# Nanobody variants against a Streptomyces DUF6296 family protein

Target, the DUF6296 family protein: MPDKERGAGHVVRYELVFQEPGGEDETVLVHRTDRTGPGGNPIYTDESGIVQAEISNQAEVRIIHTSRYQQPPTVKAVRVSP

Starting nanobody binder, numbered sequentially: QVQLVESGGGVVQAGGSLRLSCAASGSDDMWMGEAWYRQAPGNVRRLVAAISSDEVRENYEDSVRGRFTISRDNAENTVSLQMNSLKPEDTAIYYCNVFRFNLDKGRFRKSWGQGTQVTVSS

A model of the two together, with the target as the first chain:
Amino acid sequence: MPDKERGAGHVVRYELVFQEPGGEDETVLVHRTDRTGPGGNPIYTDESGIVQAEISNQAEVRIIHTSRYQQPPTVKAVRVSP
Amino acid sequence: QVQLVESGGGVVQAGGSLRLSCAASGSDDMWMGEAWYRQAPGNVRRLVAAISSDEVRENYEDSVRGRFTISRDNAENTVSLQMNSLKPEDTAIYYCNVFRFNLDKGRFRKSWGQGTQVTVSS
């Protein structure tokens, strides 16, 4: 097995933080799936499956929406420690 | 502000059916999807079913799969949960949950309804 598949970039969970200047941030816990997005990075989903994001090994986030990709201007992926 | 109104709860005998509805008002944000959660006394709120706004993805808790069906009505901006073959363990308060996204601001919000009681008697 290639080492990349066994260990490198294995982040199982992120907290997506939707930052709102002057207000409360909204957060969503997401878990890695076995699926890969159009950019070649893993797809993460929340408990309900409604929120889907492709997240790179540099924690770059692309929110997957129905017929359009949309990058929110203030979303961050924060690694969740065990 | 978004207001969510659940309806359709009530008392039903085991084996019966109920249809819950959730109507949203007061927002032009794009909807990402809707979910139903339930909470029995003394327990945490748990996911029952979810549907994405494009209706491509549906997700169900294992205990309700095959008995419950989530659906959307785009014309009335409502989400429904058809509950068939109800069991006493389905007794709970059912909550509507809506996931909204504002395209112009990139803002995500989750909104909850006040809940509707479902009681299944034997």

All structures and binding effects described here are computed predictions, and none is a measurement.

## Variant 1

In the binder's CDR3, Lys105 has no steady contact and Gly106 grazes target Phe18, Pro72 and Pro73. Does p.Lys105Gly + p.Gly106Arg weaken binding?

Prediction: No, binding is about unchanged. Both new residues only skim the target, which may explain the indifference. The starting design remains the template, the best design so far.

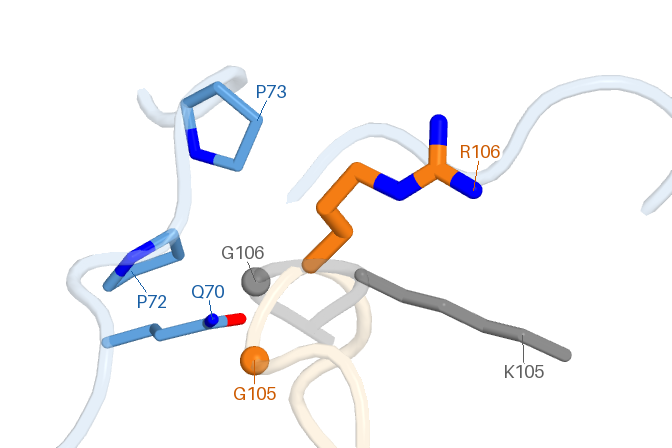
p.Lys105Gly + p.Gly106Arg near target Gln70, Pro72 and Pro73, with old side chains gray, new ones orange and target residues blue. The close-ups each come from a single predicted structure, whose polar contacts are dashed; the description keeps to bonds found in a majority of the models.

## Variant 2

Binder Asp54 (CDR2) brushes target Thr66. What does p.Asp54Val do to binding?

Prediction: Nothing notable. Valine meets target His65, but binder Lys110 loses a backbone hydrogen bond to the target, perhaps offsetting that. The template stays.

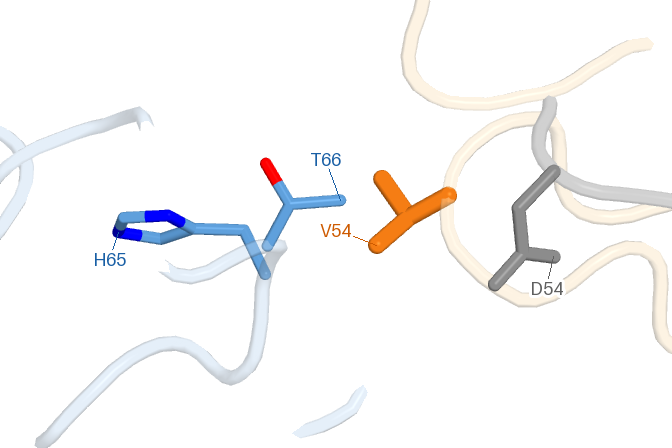
p.Asp54Val with target His65 and Thr66.

## Variant 3

Binder Arg57 (CDR2) hydrogen-bonds to the target's Gly49 backbone, and Leu103 (CDR3) rests against Gln70. Is p.Arg57Asn + p.Leu103Tyr affinity-enhancing, affinity-reducing or neutral?

Prediction: Affinity-reducing, with no reliable docking arrangement. Asparagine may be too short for the bond, or tyrosine too bulky. Neither is kept.

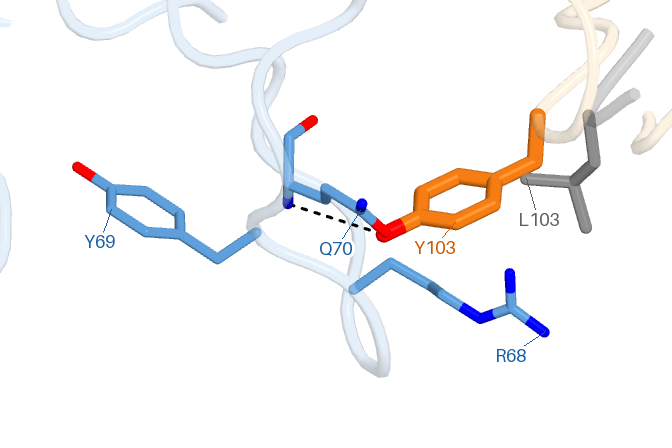
p.Leu103Tyr with target Arg68, Tyr69 and Gln70.

## Variant 4

Binder Ala50 (CDR2) nestles against target Ser48 and Ile50. Does p.Ala50Asp weaken binding?

Prediction: Yes, greatly, and the binder cannot be placed with confidence. Burying a charge against isoleucine, near the target's acidic Asp46 and Glu47, is probably costly. Alanine stays.

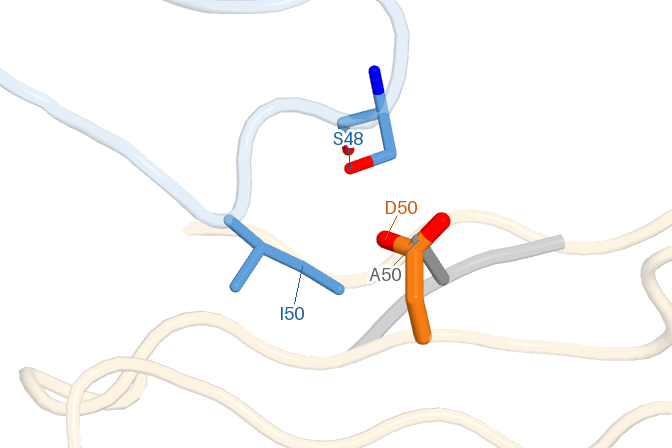
p.Ala50Asp with target Ser48 and Ile50.

## Variant 5

Binder Met30 (CDR1) touches target His65, while Phe108 (CDR3) lies against Phe18, Val28 and Val51. What does p.Met30Glu + p.Phe108Tyr do to binding?

Prediction: It strengthens binding, and this becomes the template. Glu30 has no steady contact here. Tyr108 meets target Phe18, Ile63, His65 and Pro72 and hydrogen-bonds to His65. A ring that adds a polar anchor plausibly helps, though neither swap is tested alone.

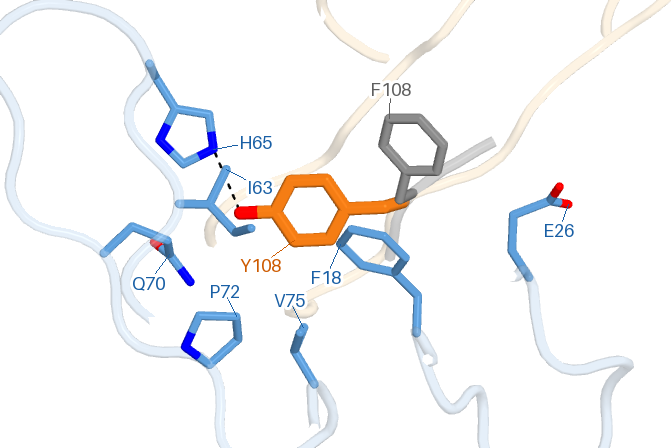
p.Phe108Tyr with target residues including Phe18, Ile63, His65 and Pro72.

## Variant 6

Binder Glu55 (CDR2) has no steady contact, and Phe101 (CDR3) leans on target His65. Classify the effect of p.Glu55Arg + p.Phe101Pro on affinity.

Prediction: Strongly affinity-reducing, with no dependable placement. Proline removes the aromatic ring and may distort CDR3, although the charge reversal could contribute. Both are dropped.

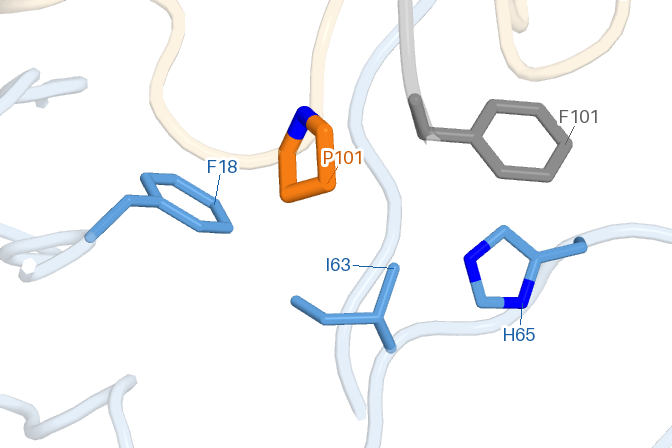
p.Phe101Pro, laid onto the template's pose, with target Phe18, Ile63 and His65.

## Variant 7

Binder Phe101 still leans on target His65. Does p.Phe101Tyr alone weaken binding?

Prediction: No, binding holds steady. Tyrosine keeps the ring contact, and its hydroxyl appears to add nothing. The template stays.

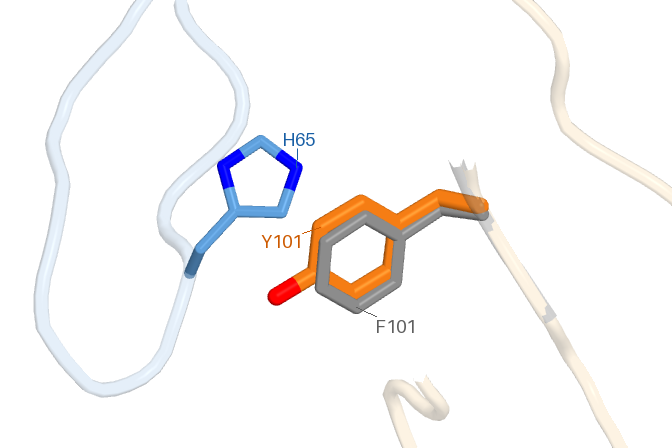
p.Phe101Tyr with target His65.

## Variant 8

Binder Gly33 (CDR1) grazes target Ile50. Binder Lys110 (CDR3) touches Glu26 and hydrogen-bonds to the Thr27 backbone. What does p.Gly33Leu + p.Lys110Val do to binding?

Prediction: It weakens binding severely, leaving the docking uncertain. Leucine may crowd a spot that fits glycine, or valine may be too short to replace lysine's contacts. Both are discarded.

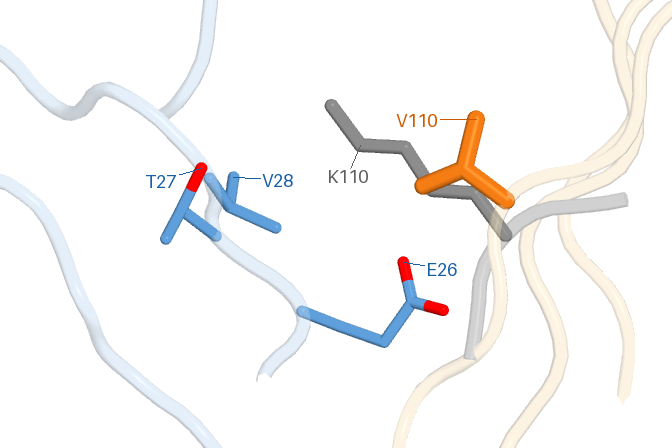
p.Lys110Val with target Glu26, Thr27 and Val28.

## Variant 9

Binder Asp54 now contacts target Thr66, and Tyr108 sits against Phe18, Ile63, His65 and Pro72. Is p.Asp54Gln + p.Tyr108His affinity-enhancing, affinity-reducing or neutral?

Prediction: Affinity-reducing, so the template stays. The binder shifts, and Gln54 spans target Ile64 to Thr66. His108 touches Phe18 and Val28 but lacks tyrosine's hydrogen bond to His65. The smaller ring is a plausible, unproven cause.

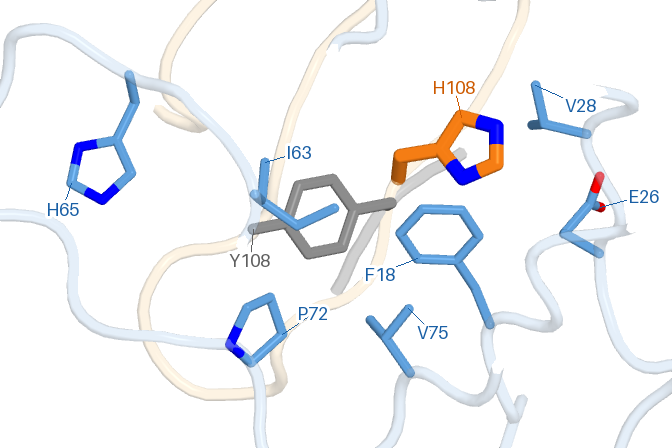
p.Tyr108His with target residues including Phe18, Val28, Ile63 and His65.

## Variant 10

Binder Phe101 rests on target His65. Does p.Phe101Arg weaken binding?

Prediction: Yes, and phenylalanine stays. Arginine hydrogen-bonds to target Gln70 but gives up His65 and brings positive charge close to Arg68. Repulsion and the missing ring probably outweigh the new bond.

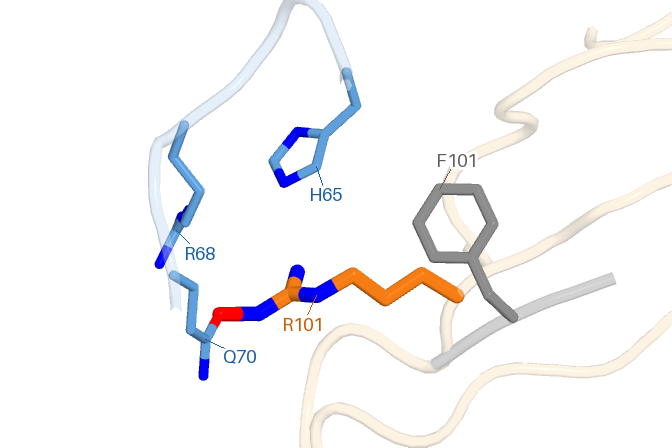
p.Phe101Arg with target His65, Arg68 and Gln70.

## Variant 11

Binder Leu103 contacts target Arg68 and Gln70, while Tyr108 covers Phe18, Ile63 and Pro72 and bonds to His65. What does p.Leu103Ser + p.Tyr108Asn do to binding?

Prediction: It weakens binding sharply, and no trustworthy complex emerges. Both swaps trade nonpolar bulk for small polar groups, probably leaving gaps. Neither is kept.

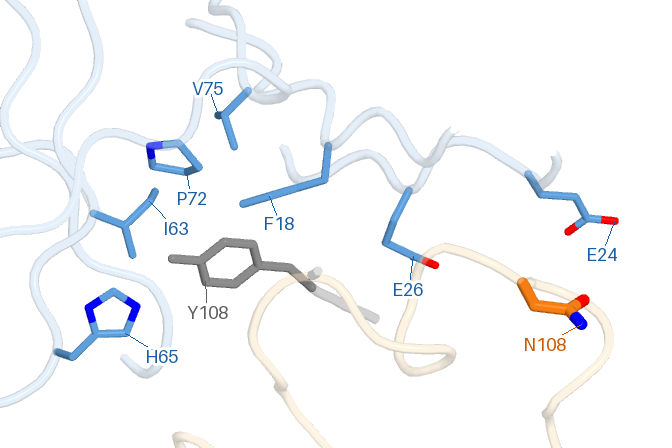
p.Tyr108Asn, laid onto the template's pose, with target residues including Phe18, Ile63 and His65.

## Variant 12

Binder Ser52 (CDR2) has no steady contact, and Lys110 engages target Glu26 and the Thr27 backbone. Classify the effect of p.Ser52Asn + p.Lys110Leu on affinity.

Prediction: Affinity-enhancing, giving a new template. The binder repositions, with Leu110 against target Phe18 and Val28, and Asn52 skimming Gly49, Ile50 and Gln52. Binder Phe99 gains target Ile50 and Ile63. Better nonpolar coverage may explain the gain, but the swaps' shares are unknown.

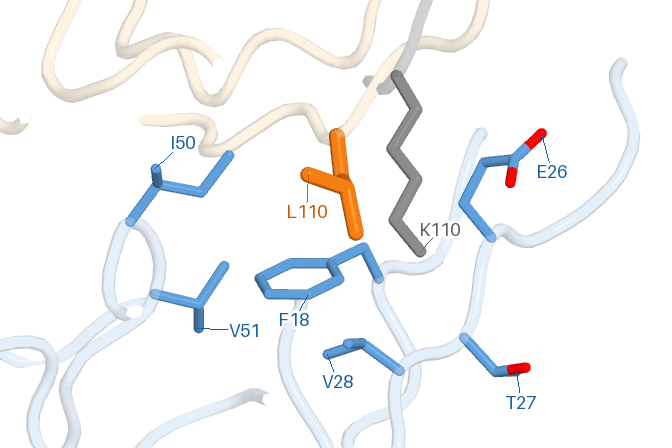
p.Lys110Leu with target residues including Phe18, Glu26, Thr27 and Val28.

## Variant 13

In the binder's CDR3, Asn97 grazes target Ile50 and Leu103 now only grazes Arg68. Does p.Asn97His + p.Leu103Ile weaken binding?

Prediction: No, it is about the same. Both replacements keep those glancing contacts, which probably contribute little. The template stays.

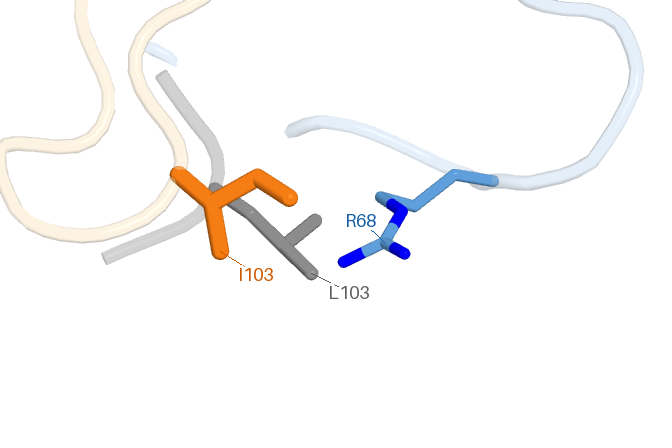
p.Leu103Ile with target Arg68.

## Variant 14

Binder Asp29 (CDR1) makes no steady target contact. What does p.Asp29Phe do to binding?

Prediction: It strengthens binding, and the variant becomes the template. Phenylalanine makes no steady contact either, so the contacts do not explain the gain. An effect on CDR1's shape is possible.

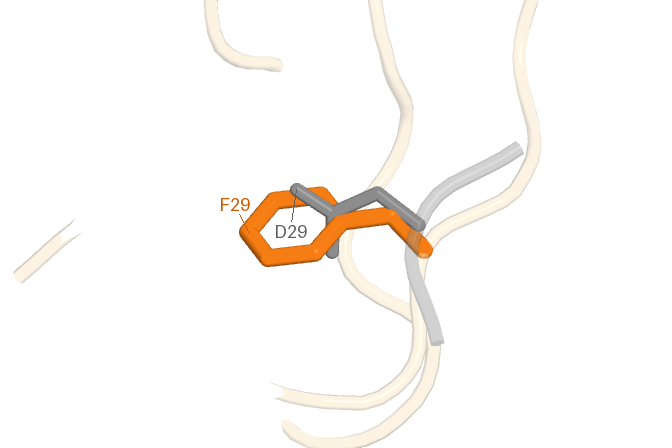
p.Asp29Phe, with no target residue close enough to draw.

## Variant 15

Binder Glu34 (CDR1) lightly touches target Ile50. Is p.Glu34Met affinity-enhancing, affinity-reducing or neutral?

Prediction: Affinity-reducing, so glutamate stays. Methionine touches Ile50 just as lightly, leaving the loss unexplained.

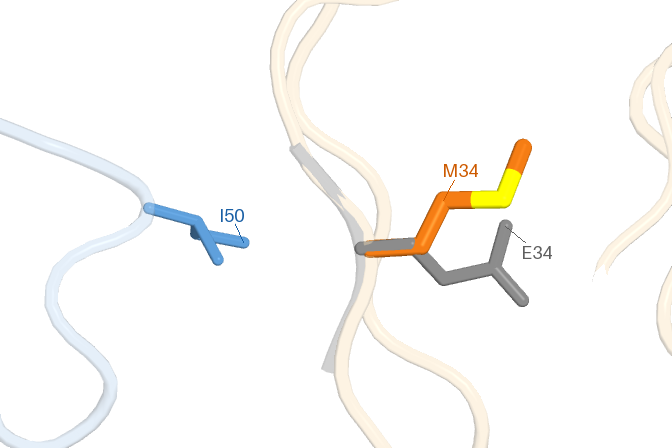
p.Glu34Met with target Ile50.

## Variant 16

Binder Asn59 (CDR2) brushes target Ser48, and Phe101 contacts His65 and Gln71. Does p.Asn59Asp + p.Phe101Tyr weaken binding?

Prediction: Yes, and both are dropped. Asp59 has no steady contact, Tyr101 keeps only His65, and binder Asn52 loses a hydrogen bond to the target's Gly49 backbone. Tyr101 was neutral earlier, so suspicion falls on aspartate, perhaps repelled by the acidic loop holding Ser48.

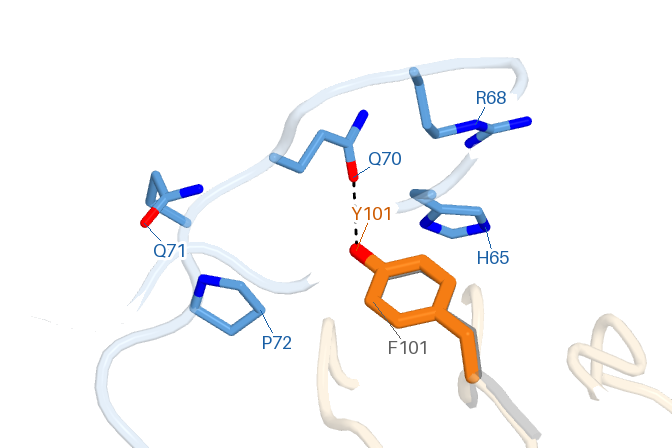
p.Phe101Tyr with target residues including His65, Arg68 and Gln71.

## Variant 17

Binder Met32 (CDR1) and Phe101 both contact target His65, with Phe101 also reaching Gln71. What does p.Met32Ile + p.Phe101Tyr do to binding?

Prediction: Nothing notable, and the template stays. Both retain His65, while Tyr101 trades Gln71 for Arg68 and a hydrogen bond to Gln70. These conservative swaps seem to preserve the fit without improving it.

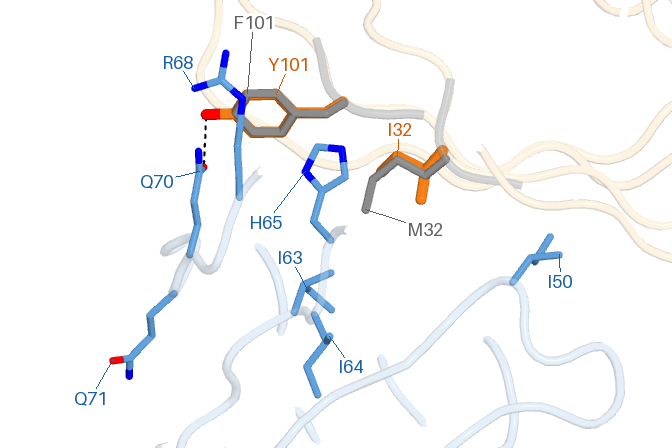
p.Met32Ile + p.Phe101Tyr with target residues including His65, Arg68, Gln70 and Gln71.

## Variant 18

Binder Phe99 (CDR3) sits among target Phe18, Ile50, Val51 and Ile63. Classify the effect of p.Phe99Tyr on affinity.

Prediction: Strongly affinity-reducing, with no credible docking. This nonpolar pocket probably offers a hydroxyl neither room nor a partner. Phenylalanine stays.

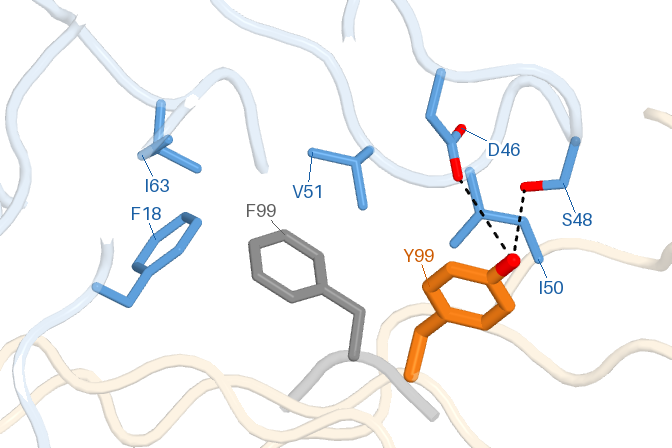
p.Phe99Tyr with target residues including Phe18, Ile50, Val51 and Ile63.

## What the target wants

Variant 14 is the best overall, carrying p.Asp29Phe + p.Met30Glu + p.Ser52Asn + p.Phe108Tyr + p.Lys110Leu. It is predicted to bind far better than the starting design, with moderate confidence in the interface.

Final sequence: QVQLVESGGGVVQAGGSLRLSCAASGSDFEWMGEAWYRQAPGNVRRLVAAINSDEVRENYEDSVRGRFTISRDNAENTVSLQMNSLKPEDTAIYYCNVFRFNLDKGRYRLSWGQGTQVTVSS

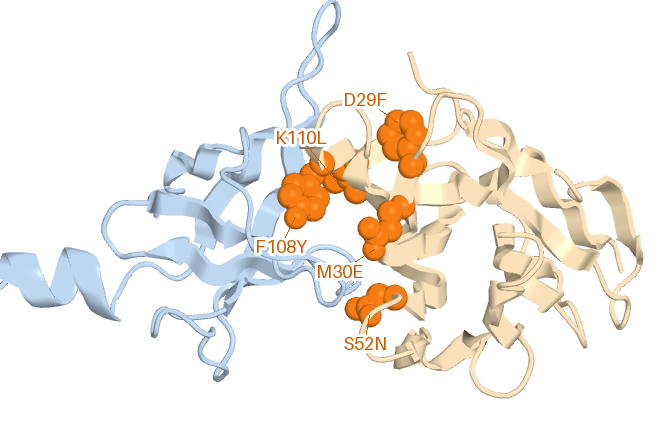
The final complex, with the target pale blue, the binder pale orange and side chains that differ from the start as orange spheres.

The predictions favor covering the target's nonpolar patch of Phe18, Val28, Ile50, Val51 and Ile63 with CDR3: phenylalanine at binder position 99, tyrosine at 108, where it also bonds to His65, and leucine at 110. Target His65 suits an aromatic ring at 101 and a nonpolar side chain at 32. They also favor a small, uncharged residue at 50 and, for unclear reasons, Phe29 and Glu34.

Polar contacts complete the final model. Binder Glu30 hydrogen-bonds to target His65 and Ser67 and forms a salt bridge with Arg68. Binder Arg109 pairs with Glu20, and Asn52 bonds to the Gly49 backbone.

The predictions argue against a hydroxyl at 99, arginine at 101 and aspartate at 50. From paired swaps, and so less firmly, they also disfavor aspartate at 59, bulk at 33, proline at 101 and smaller polar residues at 108.